Editing a nanobody against a YdhG-like protein

The target was a YdhG-like domain-containing protein from Actinomycetes, possibly a single domain of it. Its site combined a patch of β-strands with neighbouring loops.

Target sequence: MATRIAEPGEPIIEFFADWLDGISNPTNRAIAERILAWVHEEFPDLGYRFAWKQPMFTHHGTFIIGFSPATNHISFAPERAGIVKWEPQLKQRGLSYGKMMVRLPWDQPIPFDLLRDVIAFNIDDKRDVTSFWRK

Starting nanobody: QVQLVESGGGLVQAGGSLRLSCAASGITDGIFFMGWYRQAPGKERELVAGILIIFDITYYADSVKGRFTISRDNAKNTVYLQMNSLKPEDTAVYYCAAREDPEDDGRYWGQGTQVTVSS

Predicted complex (target, then binder):
Amino acid sequence: MATRIAEPGEPIIEFFADWLDGISNPTNRAIAERILAWVHEEFPDLGYRFAWKQPMFTHHGTFIIGFSPATNHISFAPERAGIVKWEPQLKQRGLSYGKMMVRLPWDQPIPFDLLRDVIAFNIDDKRDVTSFWRK
Amino acid sequence: QVQLVESGGGLVQAGGSLRLSCAASGITDGIFFMGWYRQAPGKERELVAGILIIFDITYYADSVKGRFTISRDNAKNTVYLQMNSLKPEDTAVYYCAAREDPEDDGRYWGQGTQVTVSS
Repeated sequence: MATRIAEPGEPIIEFFADWLDGISNPTNRAIAERILAWVHEEFPDLGYRFAWKQPMFTHHGTFIIGFSPATNHISFAPERAGIVKWEPQLKQRGLSYGKMMVRLPWDQPIPFDLLRDVIAFNIDDKRDVTSFWRK
Repeated sequence: QVQLVESGGGLVQAGGSLRLSCAASGITDGIFFMGWYRQAPGKERELVAGILIIFDITYYADSVKGRFTISRDNAKNTVYLQMNSLKPEDTAVYYCAAREDPEDDGRYWGQGTQVTVSS
């Protein structure tokens, strides 16, 4: 599966249209669309790409955050370091998470305050990273 | 560097089952994907099943959905491919792959294991 990288100025919802269409529940699709739009509005300097069938946001070519839908939740992936950094808050909020991702139930409010903190931390923490992943 | 060691291939009759294993060793903390590709004679290598580790989710080619199951042993850096209801069209060399960079297809490859399904 080849990576697709958005051109500057490419509308984010059009770029991810096929991915959004793959979310069969229309309420969940609208939530996913809102998340993508929100990230782009709050962090307009992030690039975005479609890799391995998932949306990924980058800063100067390095991975910042990615999203993956499932039947009952949408996951975000902030790299292992992001999970480690935010684990106390993930526990306090009662969120389900694994080693590499956090699960956000479709039927609960999306914690945009947490997402903002996660993304802002990764942008700053990875400011000197030149590879796609943290070392 | 990452080293991949495959096992479990062989000859099986149609309708039968096989279980493939792939153990990863070396420096593995940058791997975001592990999976199985296959290559039949005269065909290009194709993705069969994979685990996208950054999301802990699985992918399957349409031709194997419902018949094949990929799983991962987190403690041992090992992925498994359970192949059920095998068909002659599944005959191929199966390769384990691991990736560190989404820009590259299959940065690390195993040696391949032959799966032959007889009618």

Numbering is sequential along each chain and follows no antibody scheme. The target's strands contributed residues including Gln54, Gly66 to Ser68 and Ser75 to Ala77, while its loops supplied Met1, Thr3, Trp52, Phe132 and Trp133, among others. Every structure and binding effect described here was predicted by computation, not measured.

Round 1. Gly30Ala + Asp101Ser changed a CDR1 residue and a CDR3 residue, both of which grazed target Trp133. With the pair installed, the nanobody was predicted to be an equivalent binder, and the starting design remained the running best. Both new residues still brushed Trp133, Ala30 also grazed target Arg134, and binder Asn74 gained a backbone hydrogen bond to target Lys99. These peripheral contacts apparently added little.

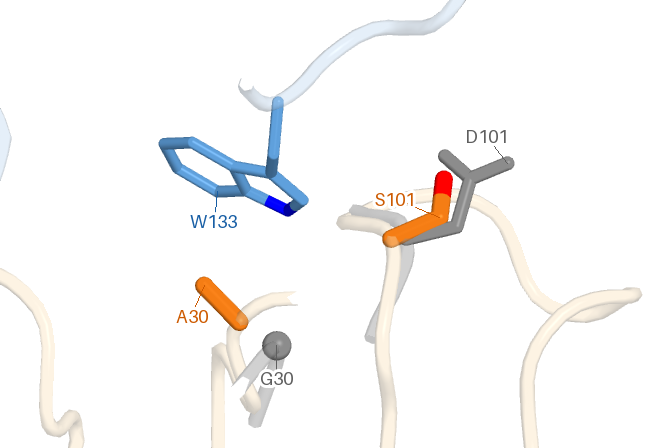
Gly30Ala + Asp101Ser beside target Trp133, with old side chains gray, new ones orange and target residues blue. Throughout, dashed lines are the polar contacts of just the one model drawn; a bond that most other predictions lack is treated as absent in the text.

Round 2. Tyr59Val replaced a CDR2 tyrosine that hydrogen-bonded to target Gln54 and the backbone of target Trp52. Once edited, the binder was expected to grip about as tightly as the running best, and Tyr59 stayed. Valine lost both bonds but lay against target Met1, so nonpolar contact may have compensated.

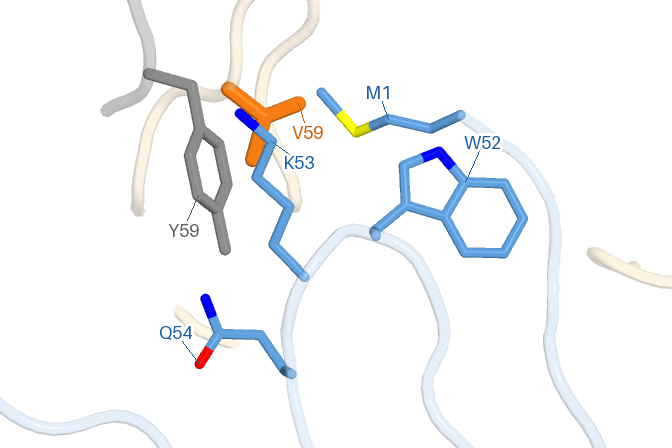
Tyr59Val with target Met1, Trp52, Lys53 and Gln54.

Round 3. Gly30Glu + Phe55Arg altered the glycine near target Trp133 and a CDR2 ring that covered target Gln54, Gly66 to Ser68 and Ser75 to Ala77. Afterwards, predicted affinity was lower, and the pair was dropped. No reliable pose emerged. Burying a charge against the strands was a plausible cause, although the edits were not separated here.

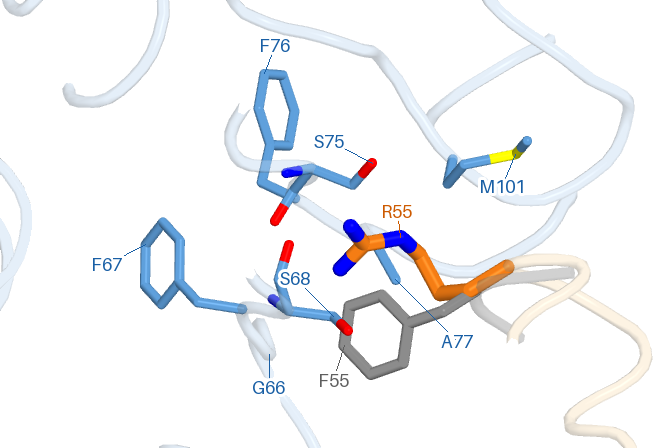
Phe55Arg laid onto the earlier pose, with target Gly66 to Ser68, Ser75 to Ala77 and Met101.

Round 4. Phe32Leu + Glu103Asp changed a CDR1 ring touching target Trp52 and Trp133, and a CDR3 glutamate that met target Thr3 and formed a salt bridge with target Arg49. The binder ended up binding better in the prediction and became the running best. Leu32 kept both tryptophan contacts, while the shorter Asp103 stayed against Thr3 and traded the salt bridge for a hydrogen bond to it. Binder Phe33, Ile54 and Pro102 gained contacts with target Met1, Trp52 and Ala51, respectively. The smaller pair may have let the loops settle closer.

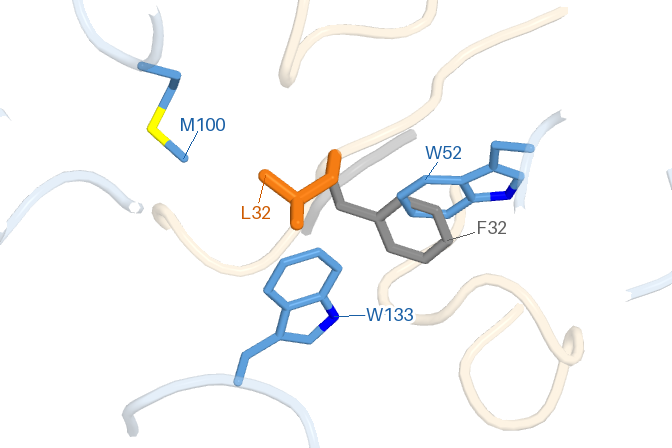
Phe32Leu with target Trp52, Met100 and Trp133.

Round 5. Phe55Val + Tyr59Trp replaced the ring on the target's strands and the tyrosine now resting against target Lys53. For computed binding, the pair was severely detrimental and was discarded. The complex could not be modelled with confidence. Valine was probably too short to cover the strands, but the bulk of Trp59 could also have contributed.

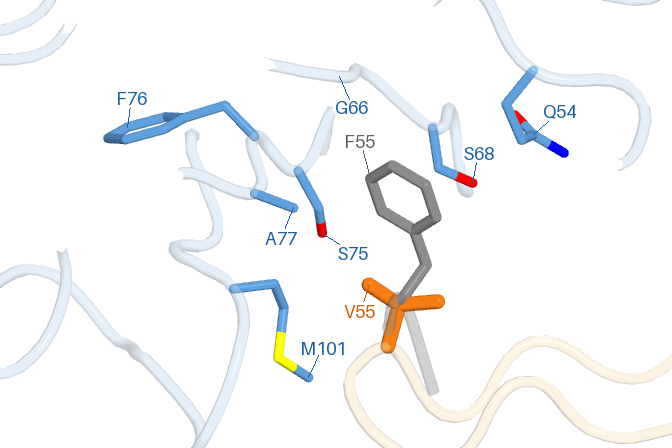
Phe55Val laid onto the earlier pose, near target Gln54, Gly66, Ser68 and Ser75 to Ala77.

Round 6. Phe33Arg replaced a CDR1 ring lying against target Met1 and Trp52. Predicted affinity decreased sharply relative to the running best, so Phe33 stayed. The variant had no dependable pose. A charged side chain was probably a poor partner for the nonpolar surfaces of methionine and tryptophan.

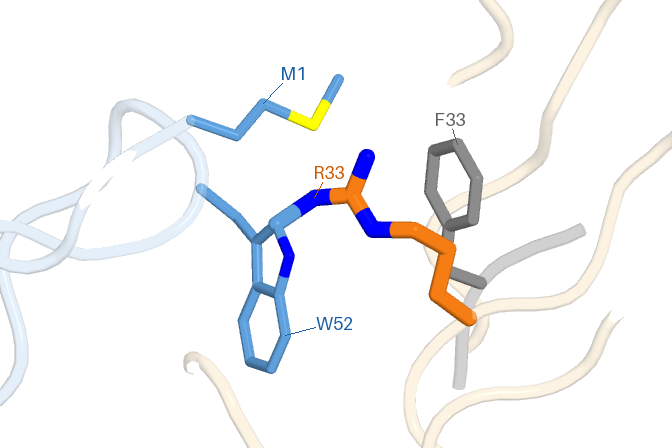
Phe33Arg with target Met1 and Trp52.

Round 7. Phe55Asp changed only the ring that touched target Gln54, Gly66 to Ser68 and Ala77. With aspartate installed, the nanobody was predicted to be a far inferior binder and was set aside. Its placement was uncertain. A short carboxylate would be expected to cover less surface and pay heavily for shedding water.

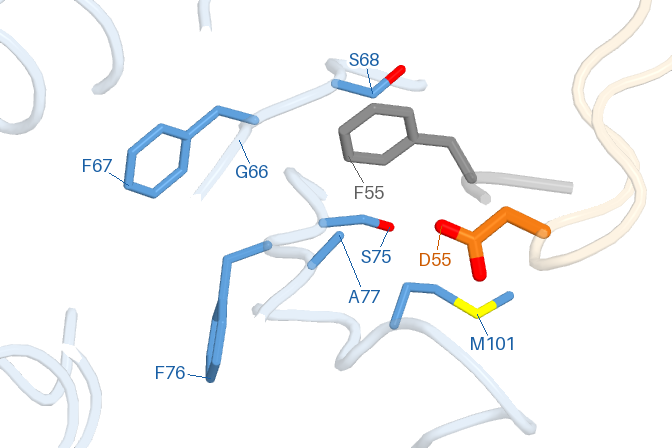
Phe55Asp laid onto the earlier pose, among target Gly66 to Ser68, Ser75 to Ala77 and Met101.

Round 8. Leu52Phe + Ile54Ala edited two CDR2 residues that touched target Trp52, with Ile54 also reaching target Phe63, Ala77 and Trp133. Once both edits were made, the modelled grip was much looser than that of the running best, and neither was kept. No trustworthy pose was found. Phenylalanine may have crowded Trp52, alanine may have left a cavity, or both.

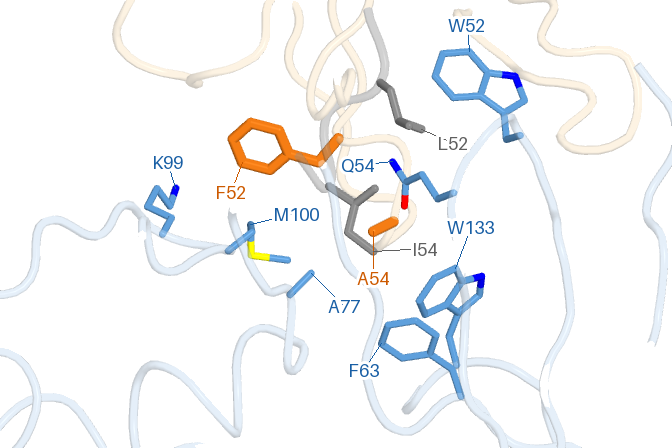
Leu52Phe + Ile54Ala with target residues including Trp52, Phe63, Ala77 and Trp133.

Round 9. Leu32Phe restored the original ring where leucine touched target Trp52 and Trp133. After this reversal, computed affinity was lower, and Leu32 stayed. The ring kept both tryptophans and reached target Met56, but binder Phe33, Ile54 and Tyr59 lost their respective contacts with target Met1, Trp52 and Lys53. This isolated a benefit of leucine, which probably left its neighbours more room to pack.

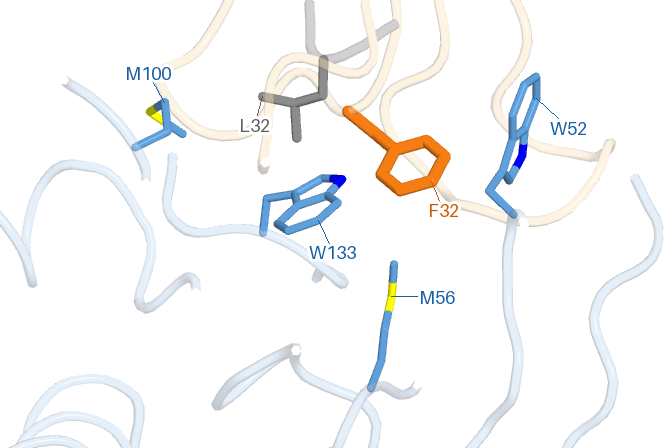
Leu32Phe with target Trp52, Met56, Met100 and Trp133.

Round 10. Ile53Leu moved a branch in a CDR2 side chain that only skimmed target Met100. The binder ended up with about the same predicted binding, and Ile53 was retained. Leucine skimmed Met100 too, while binder Ile54 lost contact with target Trp52. So marginal a position seemed to accept either isomer.

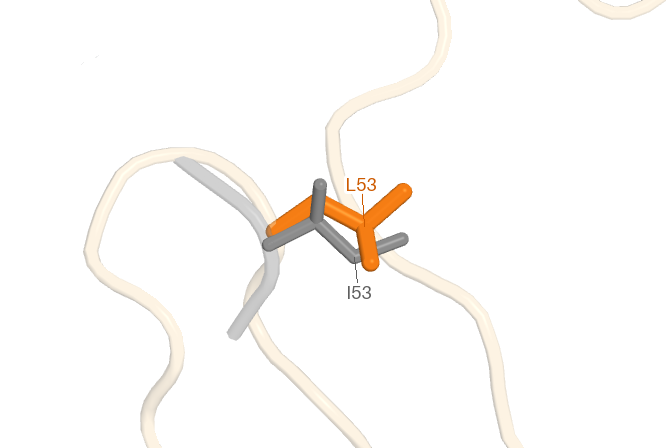
Ile53Leu, with no target residue close enough to draw.

Round 11. Phe55Tyr added a hydroxyl to the ring seated on target Gln54, Gly66 to Ser68 and Ala77. For predicted binding, this was strongly detrimental, and the edit was dropped. No convincing pose remained. The site may have offered the hydroxyl neither space nor a hydrogen-bond partner, so an aromatic ring alone did not suffice.

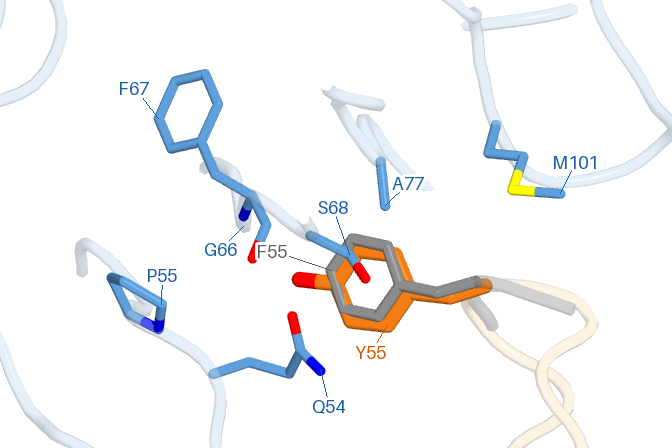
Phe55Tyr with target Gln54, Pro55, Gly66 to Ser68, Ala77 and Met101.

Round 12. Asp104Gly removed a CDR3 side chain that had no persistent contact with the target. Computed affinity increased, and the variant became the running best. Glycine made no lasting contact either, and binder Pro102 lost its packing against target Trp133, so the contacts did not explain the gain. Extra backbone freedom or less charge repulsion within this acidic loop may have helped.

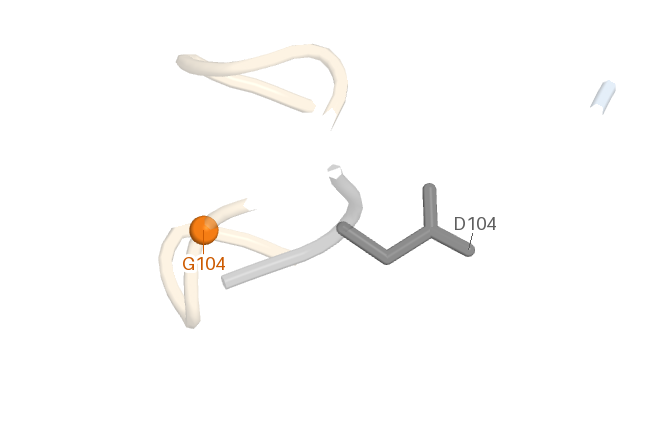
Asp104Gly, with the old binder laid onto the new pose and no target residue near enough to draw.

Round 13. Glu100Trp enlarged a CDR3 residue that made a backbone hydrogen bond to target Trp133. With tryptophan installed, the nanobody was modelled as a much poorer binder, and Glu100 stayed. That bond survived, but binder Asp101 lost the hydrogen bond it had by then formed to Trp133, and binder Pro102 left target Ala51. The bulky indole may have distorted the loop.

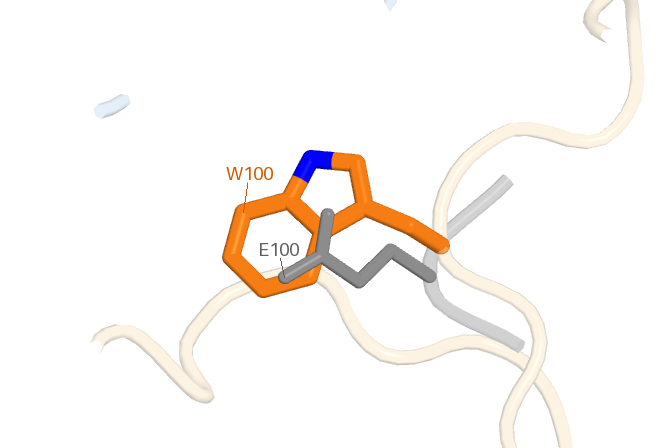
Glu100Trp, with no target residue within drawing distance.

Round 14. Ile57Leu changed a CDR2 residue in light contact with target Gln54 and Ser68. Once edited, the binder was predicted to grip more loosely than the running best and was not kept. Leucine made the same light contacts, while binder Asp101 lost its hydrogen bond to target Trp133. The local contacts offered no explanation, so the effect may have been indirect.

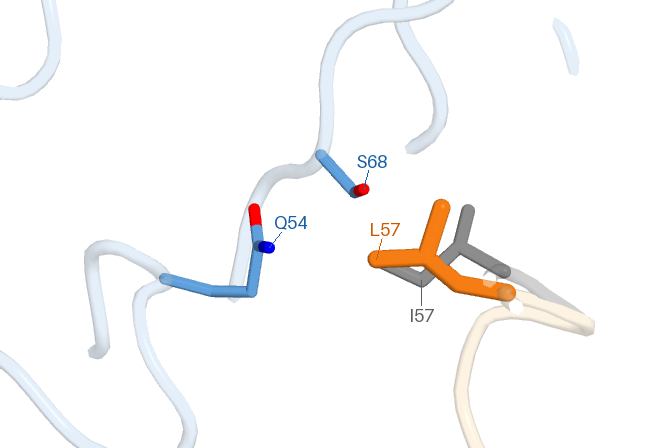
Ile57Leu with target Gln54 and Ser68.

Round 15. Asp101Phe replaced the CDR3 aspartate that hydrogen-bonded to target Trp133. After the edit, predicted affinity was far lower, and Asp101 stayed. The ring lay against target Arg49, Ala51 and Phe132, and the pose shifted. Binder Ile54 and Arg99 gained packing, but binder Phe33, Tyr59 and Glu100 lost their links to target Met1, Lys53 and Trp133, respectively. Since serine had been tolerated within the round 1 pair, bulk was the likelier problem than lost charge.

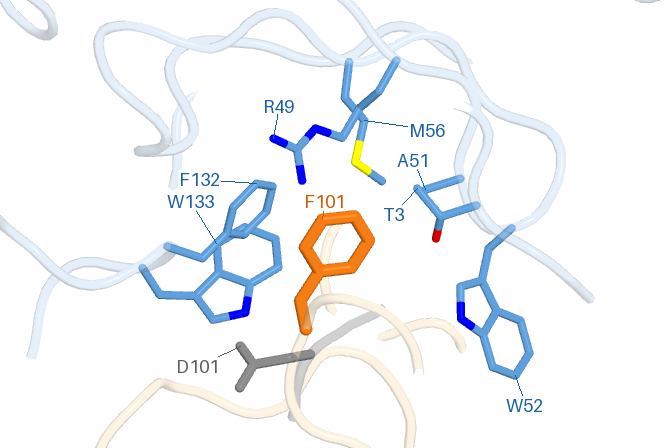
Asp101Phe with target residues including Arg49, Ala51, Phe132 and Trp133.

Round 16. Phe55Arg, this time alone, replaced the ring covering target Gln54, Gly66 to Ser68 and Ala77. Computed affinity decreased steeply relative to the running best, and Phe55 remained. The binder could not be placed reliably. Together with the other replacements, this suggested a snug site suited to a flat, wholly nonpolar ring.

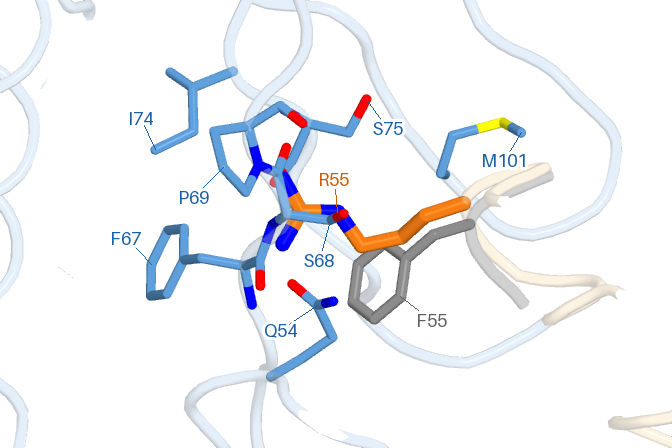
Phe55Arg laid onto the earlier pose, near target Gln54, Phe67, Ser68, Ser75 and Met101.

Round 17. Gly30Arg added a side chain at a CDR1 position that by now had no stable target contact. The binder ended up with better predicted binding and became the running best. Arg30 only grazed target Lys135, and binder Phe55 regained contact with target Ser75. A brush between two positive residues hardly explained the gain, though Phe55 may have become better seated.

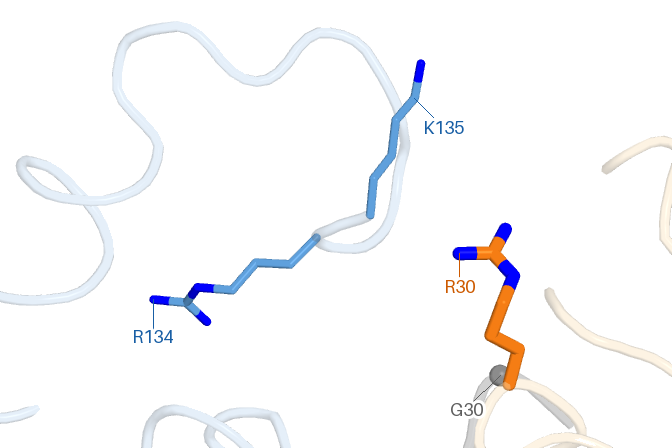
Gly30Arg with target Arg134 and Lys135.

Round 18. Leu32Phe + Asp56Ser changed the leucine against target Trp52 and Trp133 and a CDR2 aspartate that brushed target Met101. For modelled binding, the pair was highly detrimental and was discarded. Phe32 added target Met100, binder Pro102 gained a backbone hydrogen bond to target Thr3, and binder Asp103 formed a salt bridge with target Arg49. However, binder Ile54 lost target Trp52, as in round 9. The ring may again have crowded its neighbours, but the share due to Ser56 was unresolved.

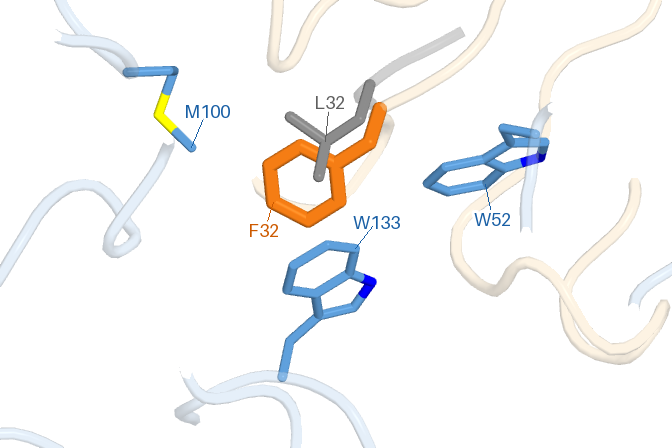
Leu32Phe with target Trp52, Met100 and Trp133.

The overall best design came from round 17 and carried Gly30Arg + Phe32Leu + Glu103Asp + Asp104Gly. It was predicted to bind far better than the start, with a confidently modelled interface.

Final nanobody: QVQLVESGGGLVQAGGSLRLSCAASGITDRILFMGWYRQAPGKERELVAGILIIFDITYYADSVKGRFTISRDNAKNTVYLQMNSLKPEDTAVYYCAAREDPDGDGRYWGQGTQVTVSS

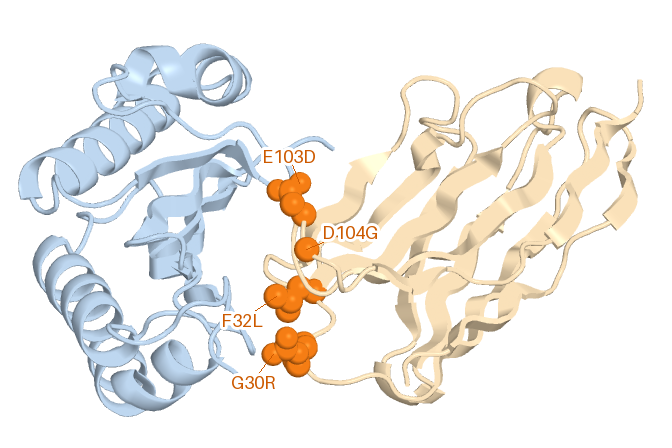
The whole final complex, with the target pale blue, the binder pale orange and side chains that differ from the start as orange spheres.

The predictions favored a binder built around a closely fitted nonpolar core. Binder Phe55 covered the target's strands, binder Leu32 and Ile54 each touched target Trp52 and Trp133, and binder Phe33 and Leu52 added packing against Trp52. Phenylalanine was preferred at positions 55 and 33, and leucine over phenylalanine at 32. The aliphatic residues at 52 and 54 looked worth keeping, although they were only tested together. In CDR3, the favored arrangement had Glu100 making a backbone hydrogen bond to target Trp133, Pro102 against target Ala51, Trp52 and Phe132, and Asp103 bonded to target Thr3.

At the binder's edges, the predictions preferred Arg30, Gly104 and Ile57 for reasons the contacts left unclear, and tolerated leucine at 53 and valine at 59. They disfavored charge or a hydroxyl at 55, arginine at 33, and large aromatic rings at 100 or 101. New contacts were no sure gain when they came at the expense of the existing core.